Our target was the NifY protein of Klebsiella pneumoniae: MSDNDTLFWRMLALFQSLPDLQPAQIVDWLAQESGETLTPERLATLTQPQLAASFPSATAVMSPARWSRVMASLQGALPAHLRIVRPAQRTPQLLAAFCSQDGLVINGHFGQGRLFFIYAFDEQGGWLYDLRRYPSAPHQQEANEVRARLIEDCQLLFCQEIGGPAAARLIRHRIHPMKAQPGTTIQAQCEAINTLLAGRLPPWLAKGLTGITLWKNAFFNPCFVLVAR

We started from this 65-residue minibinder: NEEEEEEEFAEMYIESFIVLERMEQRGASDETIDKFLELVVKVFLMGDRSPELIEELKKLFKEYQ

Let's get our bearings at the site, where residues numbered up to 65 are the binder's and all higher numbers are the target's. From the binder's first helix, Y13 hydrogen-bonded to H176, F17 rested on I171, and L20 and E24 met R174, the latter through a salt bridge. The second helix laid L37, V41 and L45 across a nonpolar patch of A167, A168, I171 and P177. Nearby, I33 leaned on R172, which formed salt bridges with D30 and D34.

All the structures and binding effects here are computed, and would need confirming by experiment.

## Round 1

Owing to Y13I/I33W/M46L, the predicted complex weakened sharply. The binder could not be placed reliably, so its new contacts are unknown. Isoleucine cannot make tyrosine's hydrogen bond to H176, and tryptophan may have crowded R172. The starting design remained the current lead.

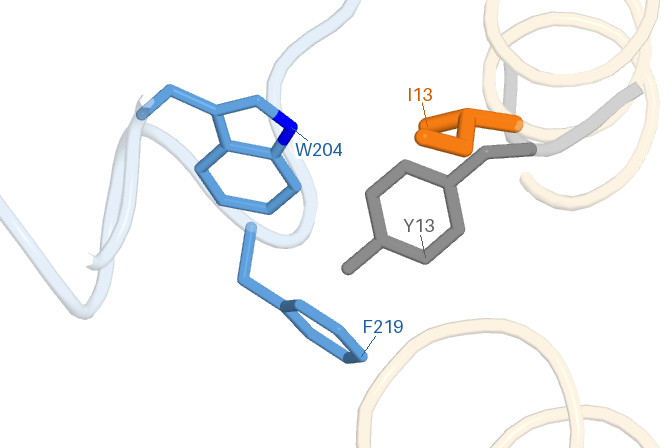
Y13I near target W204 and F219, with the old binder overlaid on the new pose, the old side chain gray, the new one orange and target residues blue. Each close-up shows one of several predicted models, with close polar atoms joined by dashes; some don't hold up in repeat predictions, and the text doesn't count them.

## Round 2

With F17E/D30L/L37M, the binder was predicted to hold the target far less firmly. Again, no trustworthy pose emerged. A charge replaced the ring that had covered I171, and the acid paired with R172 was gone. Either could have hurt, as could the change at 37.

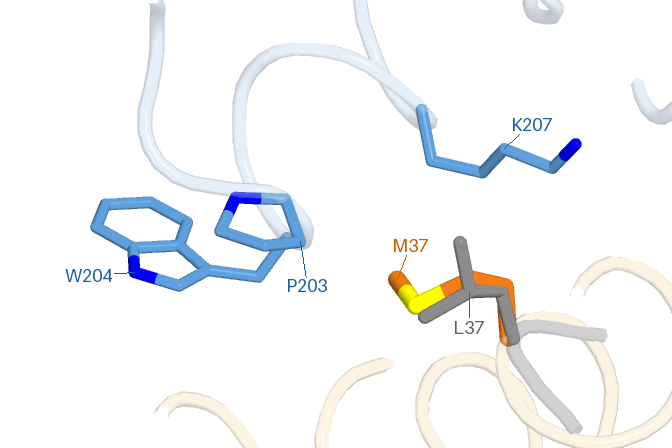
L37M with target P203, W204 and K207, the old binder overlaid on the new pose.

## Round 3

In this model, I14R/L20Q/M46S appeared to leave the binder worse at binding. R14 reached the backbone of N217 and A218, and Q20 hydrogen-bonded to R174, where leucine had packed. But the binder shifted and E24 lost its salt bridge to R174, so perhaps the new polar contacts did not repay what they displaced.

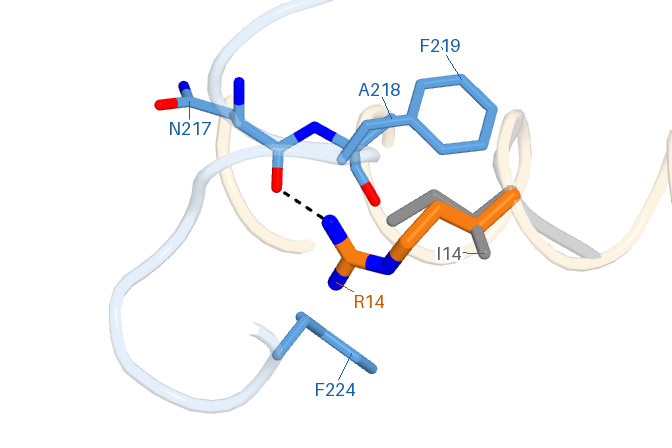
I14R with target N217, A218 and F224, the old binder overlaid on the new pose.

## Round 4

After F44S/L45Y, the predicted complex stayed about as stable as before. Tyrosine traded leucine's contacts with I171 and P177 for I162, K179 and C223, including a hydrogen bond to the I162 backbone, while S44 only grazed the target. It looked like an even exchange, and was not kept.

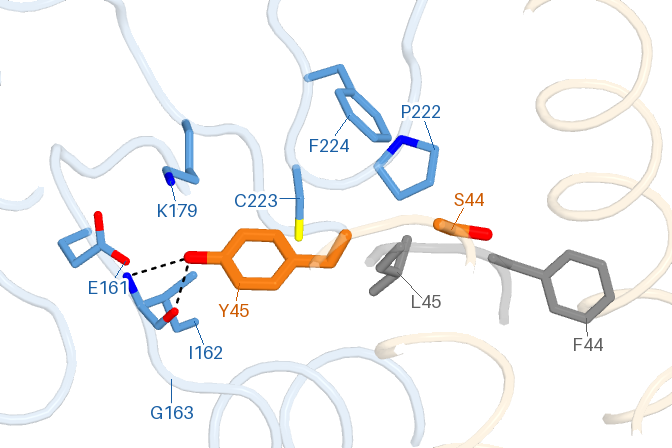
F44S/L45Y with target I162, K179, P222, C223 and F224.

## Round 5

With A10D/F17L/D30E, the modelled binder held the target more firmly. The pose shifted, and L17 lay against H176, where phenylalanine had lain against I171. E30 preserved the salt bridge to R172, D10 had no lasting partner, and L45 picked up K179. The smaller leucine may have let the helix settle, though we cannot credit any one mutation. This became the current lead.

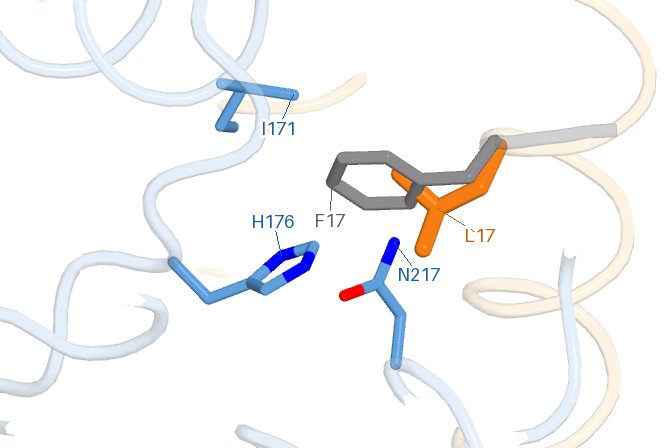
F17L with target I171, H176 and N217, the old binder overlaid on the new pose.

## Round 6

In this model, E6W/L37V appeared to make binding much worse. W6 merely brushed the target. V37 kept leucine's partners, A168, I171 and R172, but the binder moved and L45 came away from P177 and K179. The shorter valine may have tilted the helix, or the bulky tryptophan may have favored another pose.

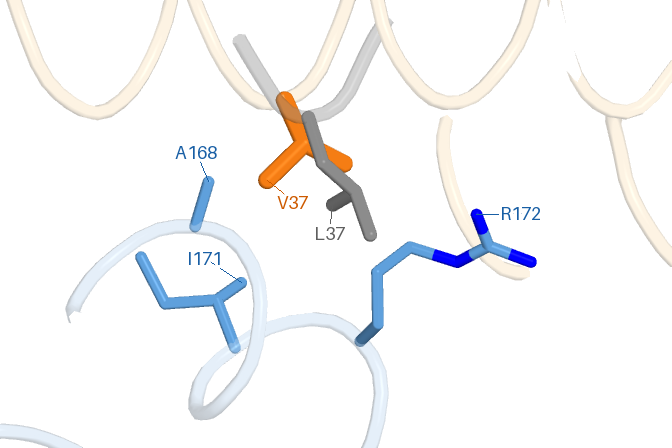
L37V with target A168, I171 and R172.

## Round 7

Owing to M46D/I54T, the predicted complex strengthened. Methionine had only skimmed the surface around K179, whereas aspartate formed a salt bridge with that lysine. Position 54, on the third helix, had no regular contact before or after. The charge pair is the likelier explanation, although it was not tested alone. Both mutations joined the current lead.

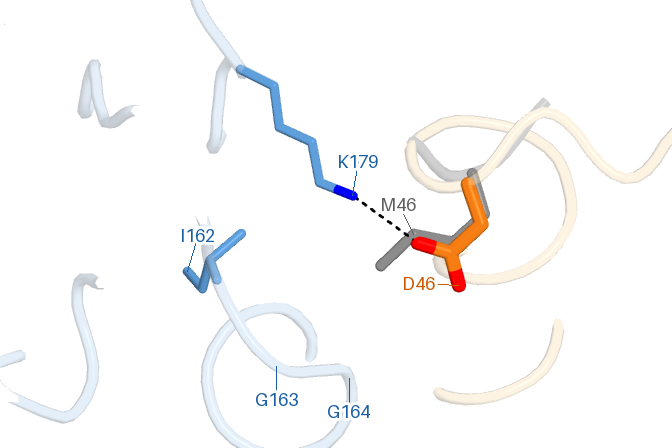
M46D with target I162, G163, G164 and K179.

## Round 8

With L20Y, the binder was expected to hold the target less firmly. Leucine had rested against R174, but tyrosine turned to R172 and the pose shifted. The E24 salt bridge to R174 broke, Y13 stopped packing against H176, and L37 left I171. The ring was probably a poor fit for this spot.

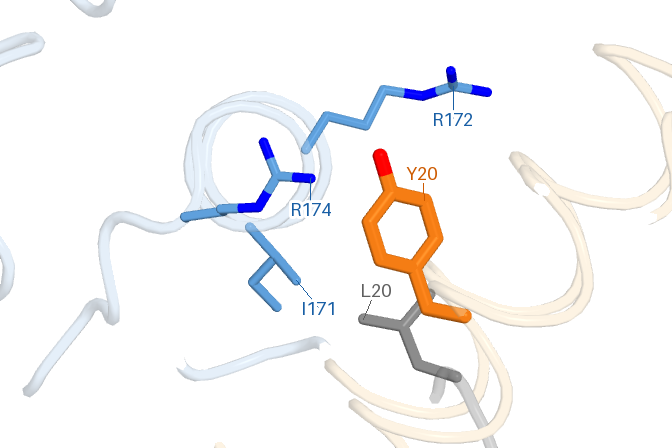
L20Y with target I171, R172 and R174.

## Round 9

In this model, D10I/E11Y/I33K appeared to leave the binder far worse at binding. I10 and Y11 found new contacts around F224 in a shifted pose. At 33, however, a nonpolar neighbor of R172 became a positive charge, and repulsion plausibly outweighed the added packing.

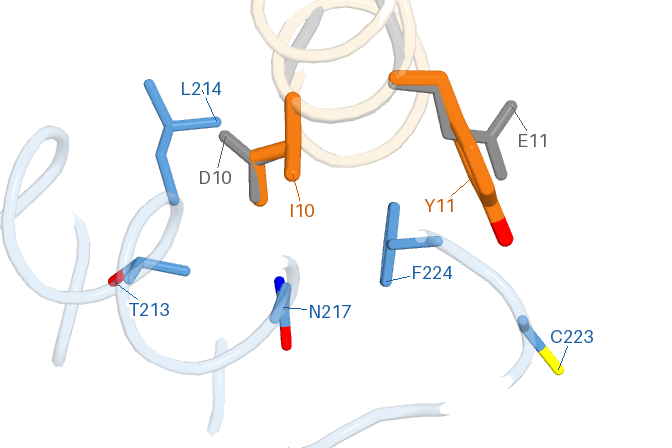
D10I/E11Y with target T213, L214, N217 and F224, the old binder overlaid on the new pose.

## Round 10

Owing to I14A, the computed complex grew stronger. Isoleucine had made no consistent contact, yet alanine nestled against P203 and W204. As the binder moved, Y13 and D10 also met W204, with D10 forming a hydrogen bond. Trimming the side chain seems to have let the first helix approach the tryptophan. This became the current lead.

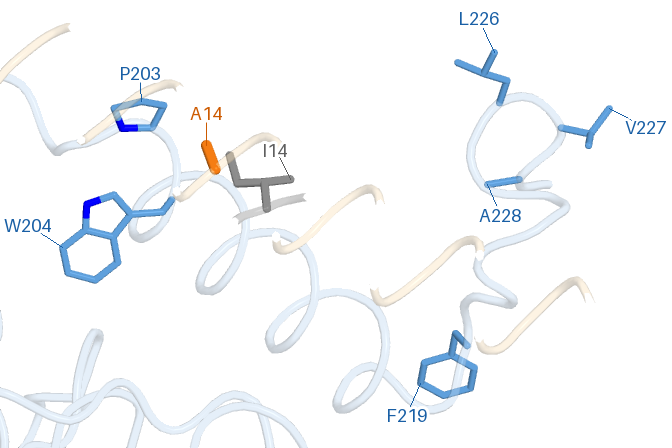
I14A with target P203, W204 and their neighbors.

## Round 11

With D10Q, the modelled binder held the target about as firmly. Glutamine kept both the hydrogen bond and the packing with W204, suggesting that a charge was unnecessary here. Y13 and A14 lost their contacts with W204 at no clear cost. The current lead kept D10.

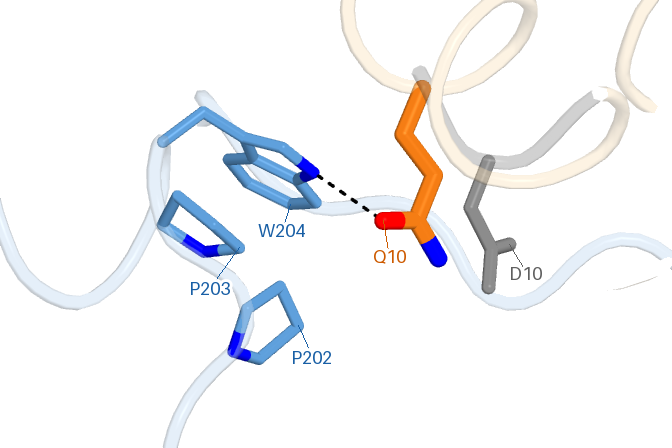
D10Q with target P202, P203 and W204.

## Round 12

In this model, E38A/L45V appeared to leave binding no better or worse. Position 38 had no stable partner in either form, and valine touched P177 and K179 just as leucine had. Neither mutation was carried forward.

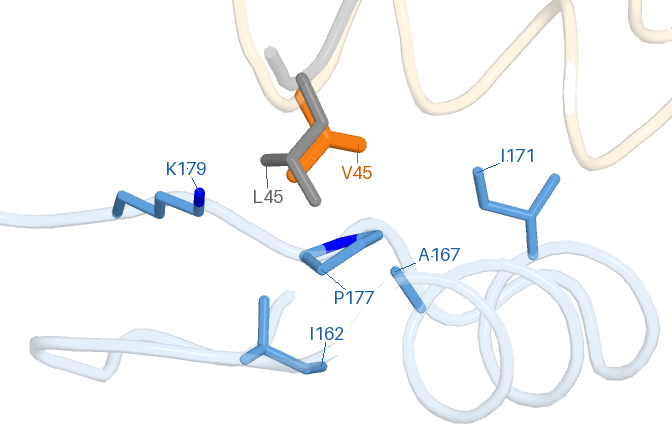
L45V with target A167, P177 and K179.

## Round 13

After L45V alone, the predicted complex was about as strong as before. Valine stayed on P177 but no longer reached K179, so leucine's extra length seemed dispensable. The current lead stood.

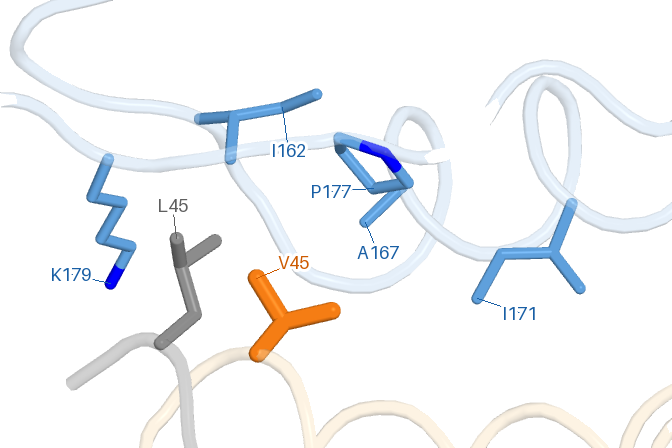
L45V with target I171, P177 and K179.

## Round 14

With E5I/F44H/L45V, the binder's predicted grip was essentially unchanged. Positions 5 and 44 did not engage the target before or after, which probably explains their tolerance, while V45 sat against A167, P177 and K179. None was kept.

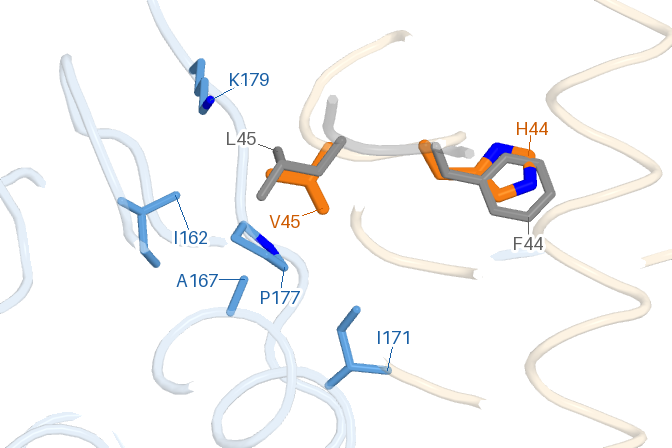
F44H/L45V with target A167, P177 and K179.

## Round 15

In this model, L45V/L60I appeared neither to help nor to harm binding. V45 retained P177, and position 60, on the third helix, stayed out of the interface. New salt bridges from D10 to R229 and from E21 to R174 brought no evident gain, and the current lead remained.

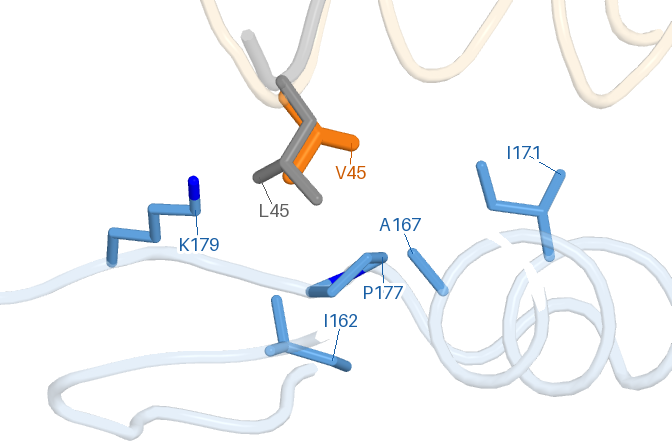
L45V with target I162, P177 and K179.

## Round 16

Following L45Q/D46Q, the computed complex held together much as before. Q45 moved from P177 and K179 to A167 and L226, and Q46 gave up the K179 salt bridge. New contacts from E3, E6 and E7 to F220 and P222 may have compensated, but this cautions us against calling that bridge essential. The pair was not adopted.

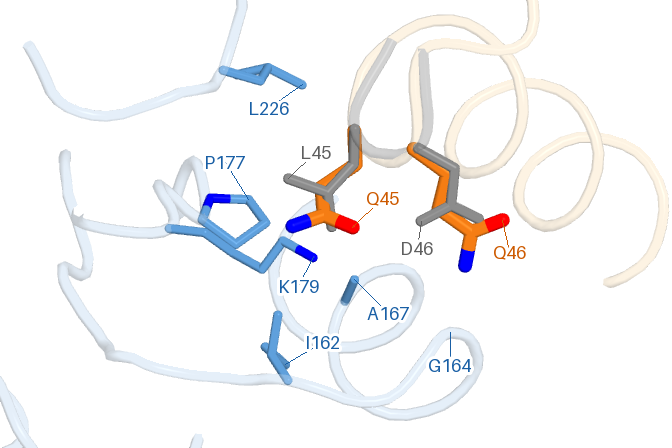
L45Q/D46Q with target G164, A167, K179 and L226, the old binder overlaid on the new pose.

## Round 17

With L17E, the modelled binder held the target less firmly. Leucine had packed against H176 and W204. Glutamate instead lay against R174 and formed a salt bridge with K207, while D10 lost its hold on W204. The new charge pair apparently could not replace nonpolar contact with the two rings.

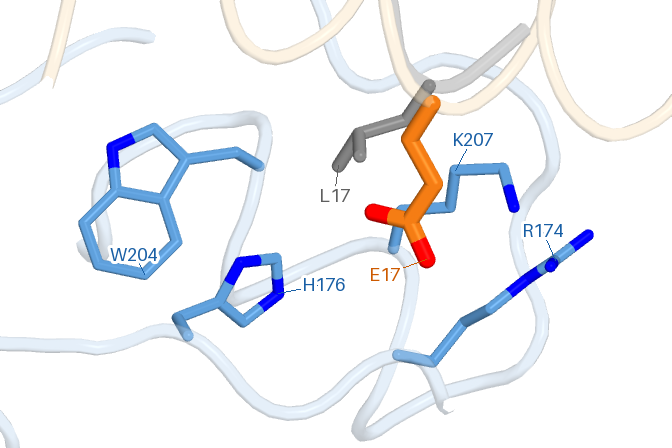
L17E with target R174, H176, W204 and K207, the old binder overlaid on the new pose.

## Round 18

In this model, L17I/E21D/L45V appeared to leave the binder no better or worse. I17 preserved the packing against H176 and W204, and V45 touched A167 and K179. D21 formed salt bridges with R174 and K207, which glutamate had hardly reached, but D10 let go of W204. Gains and losses may have cancelled, and the current lead was retained.

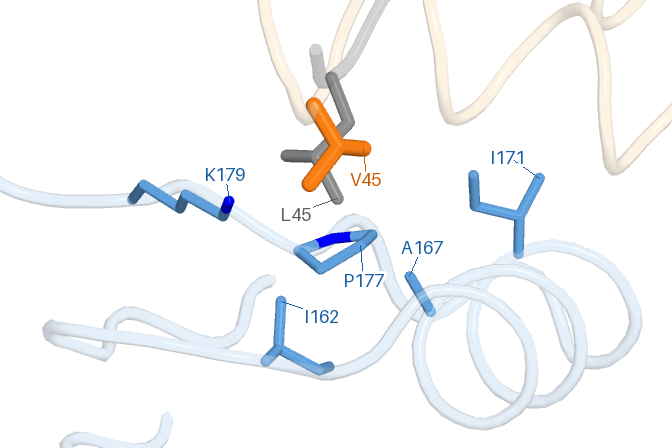
L45V with target A167, I171, P177 and K179.

## What the target wants

The best design combined A10D/I14A/F17L/D30E/M46D/I54T, from rounds 5, 7 and 10. It was predicted to bind far better than the start, with a confidently modelled interface.

Here is its sequence: NEEEEEEEFDEMYAESLIVLERMEQRGASEETIDKFLELVVKVFLDGDRSPELTEELKKLFKEYQ

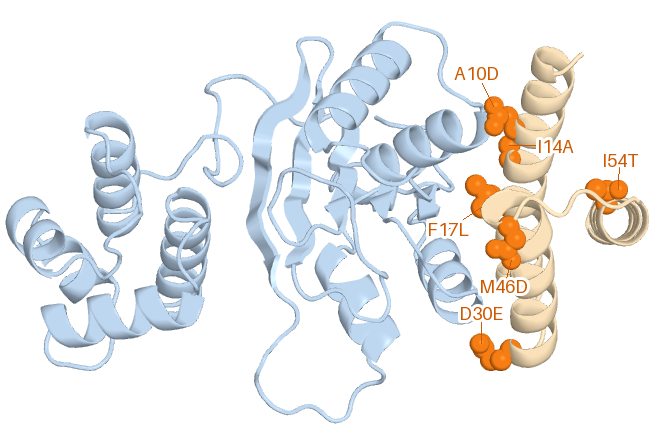
The final complex, with the target pale blue, the binder pale orange and side chains that differ from the start as orange spheres.

So what should we take away? On the binder's first helix, the predictions favor a small alanine at 14 against P203 and W204, and leucine or isoleucine at 17 against H176 and W204, with Y13 touching both rings. Position 10 accepts either aspartate or glutamine as a hydrogen-bond partner for W204, while L20 and acidic E24 attend to R174.

On the second helix, the favored design keeps nonpolar I33, L37 and V41 over the stretch from A167 to R172, with acids at 30 and 34 facing R172. An acid at 46 suits K179, though it was not indispensable. Position 45 is forgiving, and the changes tried at 5, 38, 44 and 60 made little difference.

The predictions argue against tyrosine at 20, glutamate at 17 and bulk at 14. Less certainly, since these came in combinations, they discourage lysine or tryptophan at 33 and replacing Y13 or L37. Finally, new contacts were no guarantee of progress: several designs gained them while losing established ones, and were predicted to bind less well.